The target is the biotin carboxyl carrier protein of acetyl-CoA carboxylase from Pseudomonadota, or possibly one domain of it.

Target sequence: MGSIDVKAEISGSIWKVLVSEGEQVTAGDTLLIIESMKMEIPVEAPQDGIVEHLHVKETDTIEEEQVLVSIKY

Starting nanobody, numbered sequentially along the chain: EVQLVESGGGLVQPGGSLRLSCAASGSISRILEQAWYRQAPGKGRELVAGIREGGRTFYADSVKGRFTISRDNAKNTLYLQMNSLRPEDTAVYYCAFLAWDAESQSYGEYWGQGTLVTVSS

This is the structural model for those sequences.
Amino acid sequence: MGSIDVKAEISGSIWKVLVSEGEQVTAGDTLLIIESMKMEIPVEAPQDGIVEHLHVKETDTIEEEQVLVSIKY
Amino acid sequence: EVQLVESGGGLVQPGGSLRLSCAASGSISRILEQAWYRQAPGKGRELVAGIREGGRTFYADSVKGRFTISRDNAKNTLYLQMNSLRPEDTAVYYCAFLAWDAESQSYGEYWGQGTLVTVSS
Repeated sequence: MGSIDVKAEISGSIWKVLVSEGEQVTAGDTLLIIESMKMEIPVEAPQDGIVEHLHVKETDTIEEEQVLVSIKY
Repeated sequence: EVQLVESGGGLVQPGGSLRLSCAASGSISRILEQAWYRQAPGKGRELVAGIREGGRTFYADSVKGRFTISRDNAKNTLYLQMNSLRPEDTAVYYCAFLAWDAESQSYGEYWGQGTLVTVSS
């Protein structure tokens, strides 16, 4: 049992959020998409688990290293 | 270019059923999400139901237990089975795909033109 924080690798804005709190995810599932410098960058689940916290919403501006999603496993 | 075409709308009595279809064409691949939205006269567009990339479905509370979303991956077609229809379900229904478009080499959100569903006695 544990928890992992999924962090932004680049600053930008949240274009789409594709999960909800409490949702089961599998490694590789797209959690959300960051738009940065005219690119859409999917952020994928690093492992199986349940979305414990969703820290952002669509249109939010985010910074590199900002926690986006917390997954419990 | 990616095009989505809805069909299956019409006039139906309360308690009735309709099945909507949405066929996608064009250079789409990796589909991250497919969804149905609706817009009633004088109101904003609202989510009805969707399917995540991995197959997980989700529904607006107002339609749970009455509507069923499904898809046929081989035909790039999305469906919405609407049962126990009510007058408040009257709206233009739109399908949307969030997908990779090989032509533009980007992810995009693609929308159909809408299909009218009218629930009235």

All structures and binding outcomes here come from computation rather than experiment.

## Mutant 1: position 32

The first mutant has isoleucine in place of Leu32, a CDR1 residue that rests against the target's Leu18, Thr30 and Ile33. The model suggests that this lowers affinity. Isoleucine no longer reaches Ile33, perhaps because it branches closer to the backbone. The starting design remains the parent.

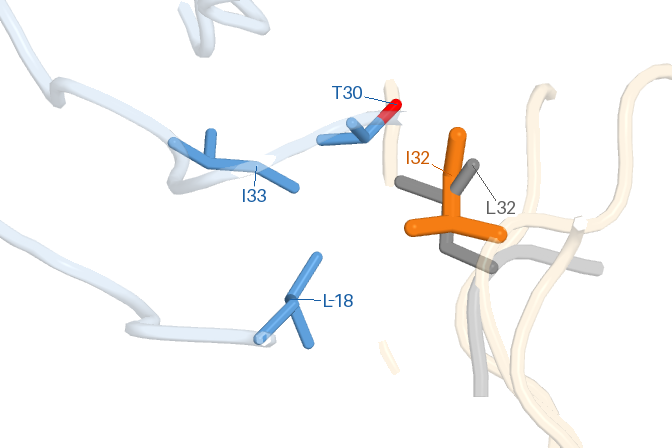
Isoleucine in place of Leu32 near target Leu18, Thr30 and Ile33, with the old side chain gray, the new one orange and target residues blue. The close-ups each come from a single predicted structure, whose polar contacts are dashed; the description keeps to bonds found in a majority of the models.

## Mutant 2: position 98

In CDR3, isoleucine goes in place of Leu98, which touches target Trp15, Lys16 and Leu18. The prediction is a better binder. Isoleucine keeps only Lys16, while the binder's Arg56 gains contact with target Gln24; these contacts do not readily explain the gain. This mutant becomes the parent.

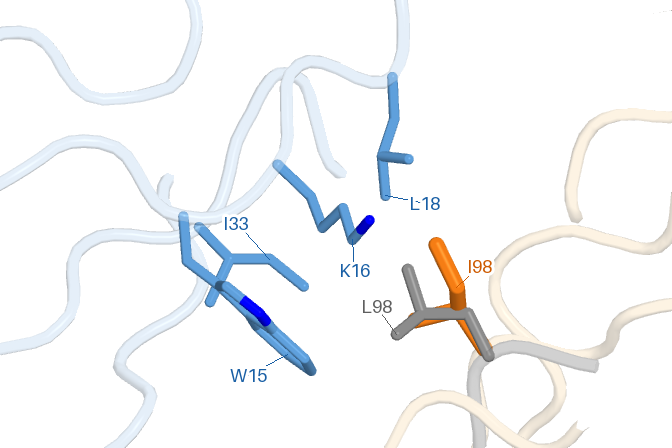
Isoleucine in place of Leu98, with target Trp15, Lys16, Leu18 and Ile33.

## Mutant 3: position 58

Lysine is put in place of Phe58, a CDR2 residue with no persistent target contact. The mutant is predicted to bind far less strongly than the parent. Lysine only grazes target Leu18, and the binder's Leu32 and Glu33 lose contact with that leucine. The ring may support the binding surface indirectly, so it stays.

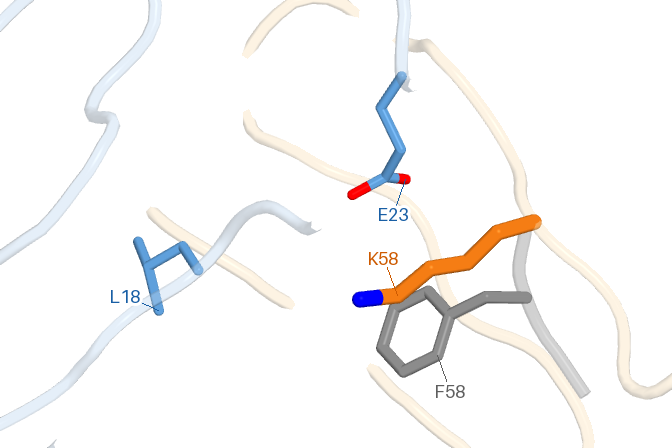
Lysine in place of Phe58, with target Leu18 and Glu23.

## Mutant 4: position 56

This mutant carries glutamine in place of CDR2's Arg56, which forms a salt bridge with target Glu23 and a hydrogen bond to the Gln24 backbone, lying against both residues. In the model, the nanobody becomes much worse at binding. No reliable pose emerges to show why, and the parent is kept.

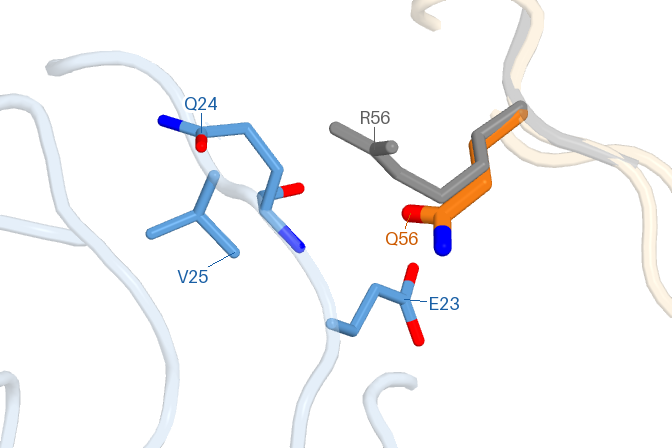
Glutamine in place of Arg56, laid onto the parent's pose beside target Glu23, Gln24 and Val25.

## Mutant 5: positions 52 and 56

Lysine goes in place of both Arg52 and Arg56. Like its CDR2 neighbor, Arg52 pairs with target Glu23; it also hydrogen-bonds to the Leu18 backbone and lies against Leu18, Val19 and Glu23. The pair seems to hurt predicted binding.

Both lysines keep the backbone bonds, and Lys52 holds Glu23 while Lys56 turns to target Asp29. Their close packing disappears, however, as do the contacts of binder Leu32 and Glu33 with Leu18. Charge alone is apparently insufficient, and neither substitution is kept.

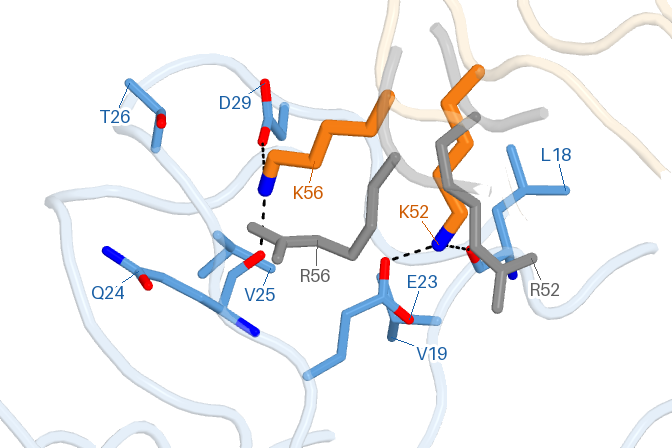
Lysines in place of Arg52 and Arg56, with target residues including Leu18, Glu23, Gln24 and Asp29.

## Mutant 6: positions 32 and 56

Isoleucine in place of Leu32, beside target Ile33, is combined with aspartate in place of Arg56, the partner of target Glu23. The modelled grip is far looser than before, with no dependable pose. Isoleucine was already unfavorable alone, and aspartate may add repulsion from Glu23. Both are dropped.

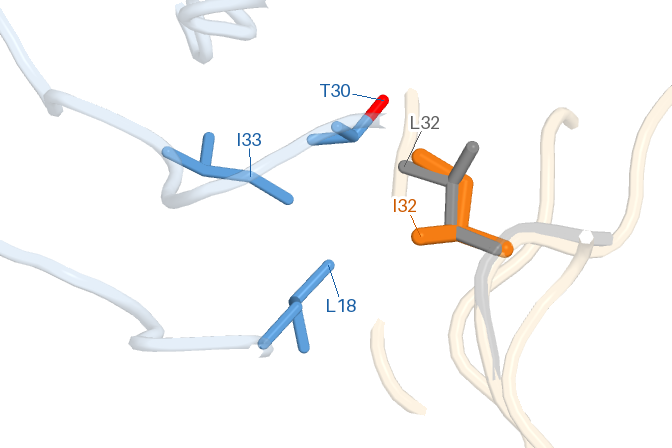
Isoleucine in place of Leu32, laid onto the parent's pose near target Leu18, Thr30 and Ile33.

## Mutant 7: positions 56 and 105

Here asparagine stands in place of Arg56, at target Glu23 and Gln24, and proline in place of Gln105, a CDR3 residue with no lasting target contact. The model suggests higher affinity.

Asparagine lies against Glu23 and hydrogen-bonds to it and to the Gln24 backbone, so a salt bridge here appears dispensable. Given the glutamine result, side-chain length may matter. Proline makes no steady contact but could stiffen its loop. Neither can be credited separately, and both pass into the new parent.

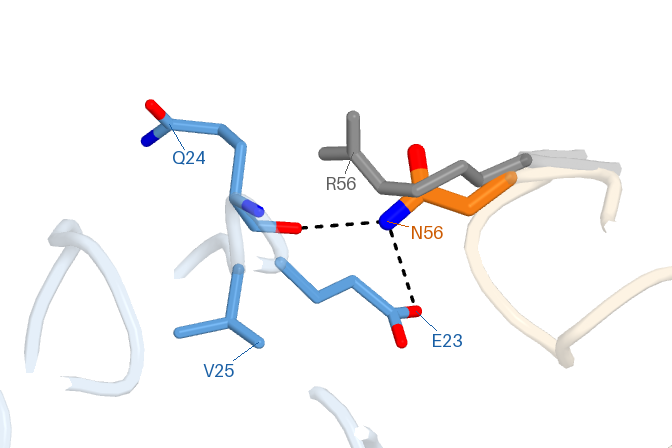
Asparagine in place of Arg56, with target Glu23, Gln24 and Val25.

## Mutant 8: position 107

Arginine is put in place of CDR3's Tyr107, which lies against Glu40 and Pro42 on a target strand. The computed verdict is a much poorer binder. Arginine touches Trp15 and Glu40 and forms a salt bridge with target Glu35, but it leaves Pro42, and the binder's Arg30 loses its hydrogen bond to target Thr30. A flat ring probably suits this surface better, and tyrosine stays.

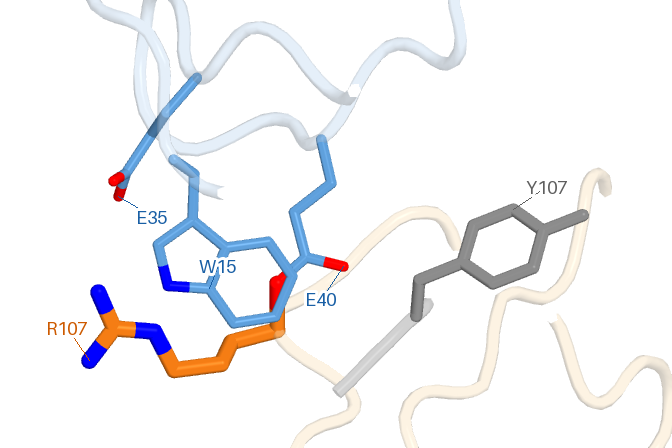
Arginine in place of Tyr107 near target Trp15, Glu35 and Glu40, with the parent laid onto the new pose.

## Mutant 9: positions 52 and 107

This mutant has methionine in place of Arg52 and leucine in place of Tyr107. In the parent, the arginine bonds to target Leu18, Ser20 and Glu23, and the tyrosine covers Glu40 and Pro42. Predicted binding is far weaker. The nanobody docks differently, with Met52 on target Pro42 and Glu44 and Leu107 on Ile10, suggesting that the original anchoring is lost. The parent stands.

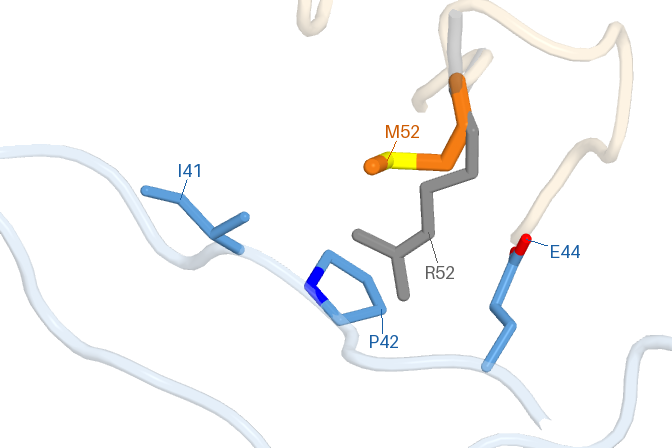
Methionine in place of Arg52 near target Ile41, Pro42 and Glu44, with the parent laid onto the new pose.

## Mutant 10: position 107

Valine is tried in place of Tyr107, the ring over target Glu40 and Pro42. In the model, the nanobody appears worse at binding. Valine touches only Trp15, and is probably too small to substitute for the ring. Across the interface, binder Arg30 and Glu53 lose their bonds to target Thr30, and Glu53 approaches the like-charged Asp29. Valine is not retained.

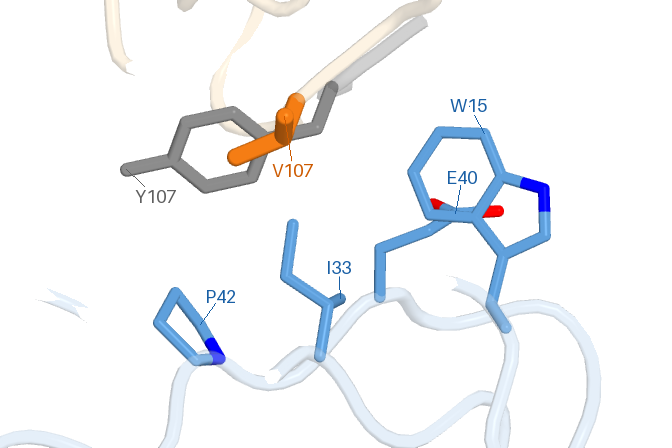
Valine in place of Tyr107, with target Trp15, Ile33, Glu40 and Pro42.

## Mutant 11: positions 30 and 52

Lysine goes in place of CDR1's Arg30, which bonds to target Thr30 and Glu44, and glutamate in place of Arg52, the partner of target Glu23. The changes seem to hurt predicted binding severely, and no trustworthy pose is found. Glutamate facing Glu23 is a plausible cause, although the lysine may contribute. Both arginines stay.

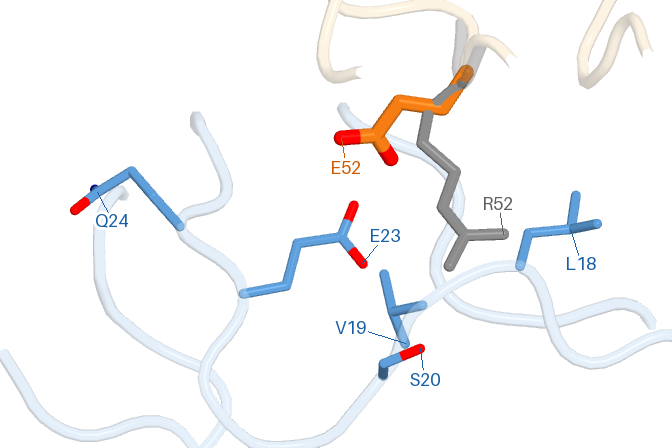
Glutamate in place of Arg52, laid onto the parent's pose near target Leu18, Ser20 and Glu23.

## Mutant 12: positions 53 and 108

Aspartate stands in place of CDR2's Glu53, which hydrogen-bonds to target Thr30, and alanine in place of CDR3's Gly108, which brushes target Trp15. The computed grip is looser. Alanine still only brushes Trp15, while aspartate, perhaps too short, has no stable contact. The binder's Arg30 also lets go of Thr30 and Glu44. The effects cannot be separated, and the parent is unchanged.

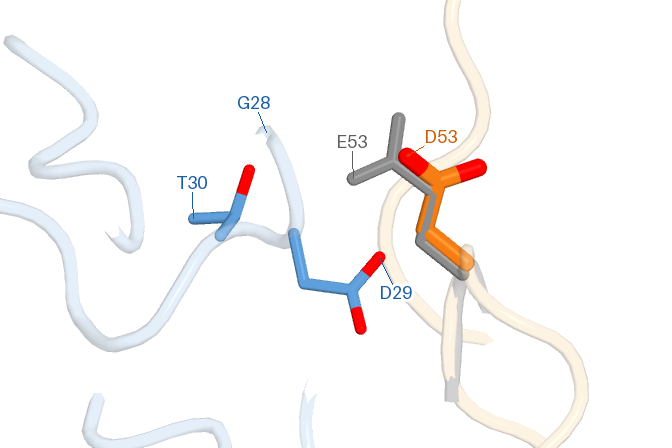
Aspartate in place of Glu53, with target Gly28, Asp29 and Thr30.

## Mutant 13: position 107

Next comes aspartate in place of Tyr107, next to target Glu40 and Pro42. The model suggests much lower affinity. Aspartate hardly meets Glu40, probably being both too short and of the same charge. Binder Trp100 and Pro105 gain bonds to the Glu40 backbone, but Glu53 loses target Thr30. The substitution is discarded.

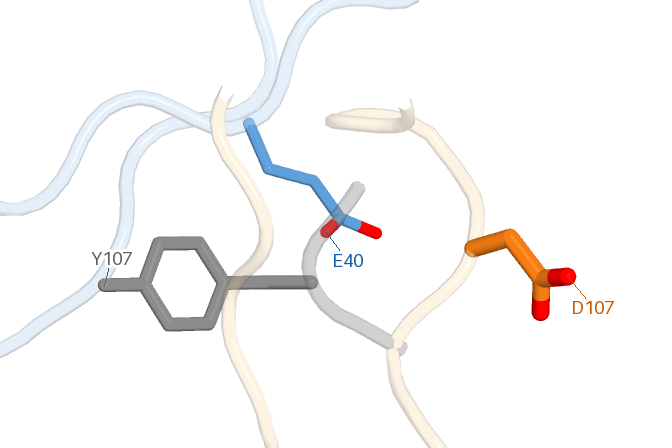
Aspartate in place of Tyr107 near target Glu40, with the parent laid onto the new pose.

## Mutant 14: positions 53 and 107

Aspartate in place of Glu53, at target Thr30, is paired with arginine in place of Tyr107, at target Glu40 and Pro42. The forecast is a far poorer binder, with no credible pose. Arginine alone was already very costly, so aspartate's share is unknown. Neither is carried forward.

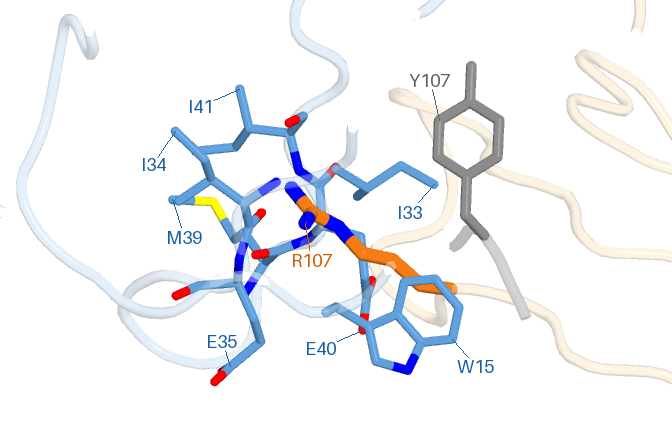
Arginine in place of Tyr107, laid onto the parent's pose near target residues including Trp15, Glu35 and Glu40.

## Mutant 15: position 52

Leucine is put in place of Arg52, which spans the target's Leu18–Ser20 loop and Glu23. The mutant is expected to bind far less strongly than the parent. The pose changes, bringing leucine to target Pro42 and Glu44, as with methionine. This single substitution suggests that arginine's polar bonds help set the orientation, and it is kept.

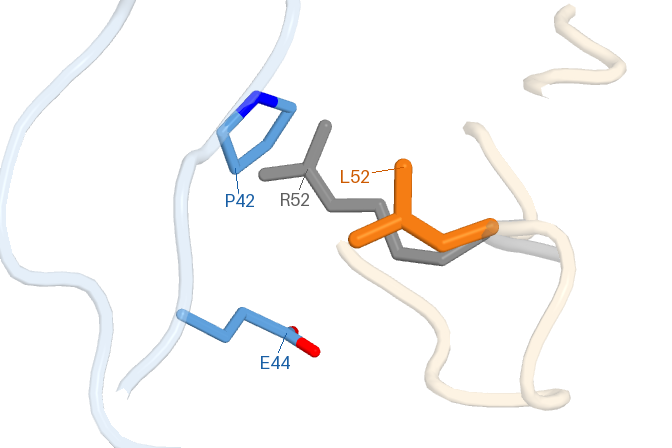
Leucine in place of Arg52 near target Pro42 and Glu44, with the parent laid onto the new pose.

## Mutant 16: position 56

This mutant has phenylalanine in place of Asn56, which hydrogen-bonds to target Glu23 and the Gln24 backbone. In the model, binding appears much worse. The ring rests on Glu23 but cannot form those bonds, and its bulk may account for a shift in pose. Binder Arg30, Leu32 and Arg52 lose target Thr30, Ile33 and Ser20, respectively. Asparagine stays.

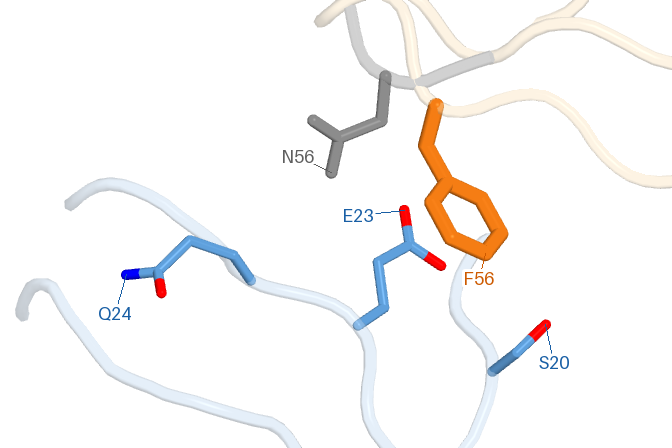
Phenylalanine in place of Asn56, with target Ser20, Glu23 and Gln24.

## What the predictions favor

The best design is mutant 7, with isoleucine in place of Leu98, asparagine in place of Arg56 and proline in place of Gln105. It is predicted to bind far better than the start, although confidence in its interface is moderate.

Final sequence: EVQLVESGGGLVQPGGSLRLSCAASGSISRILEQAWYRQAPGKGRELVAGIREGGNTFYADSVKGRFTISRDNAKNTLYLQMNSLRPEDTAVYYCAFIAWDAESPSYGEYWGQGTLVTVSS

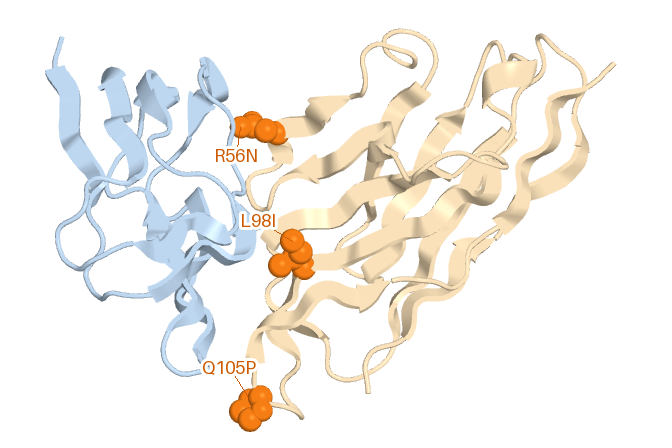
The final complex, with the target pale blue, the binder pale orange and the substituted side chains as orange spheres.

Around target Glu23, the predictions favor arginine at binder position 52 and a compact hydrogen-bonding asparagine at 56, tested only alongside Pro105. Leucine at 32 suits the target's Leu18 and Ile33, while Arg30 and Glu53 supply long polar side chains that reach target Thr30, with Arg30 also pairing with Glu44. In CDR3, the favored arrangement is Ile98 and Glu109 at target Lys16, with tyrosine's ring at 107 over Glu40 and Pro42. Phe58 is worth keeping despite its lack of steady contact.

The predictions argue against hydrophobic replacements at 52 or 56, acidic residues facing Glu23, and small or charged residues at 107. Even conservative substitutions need checking, since isoleucine for leucine helps modelled binding at 98 and harms it at 32.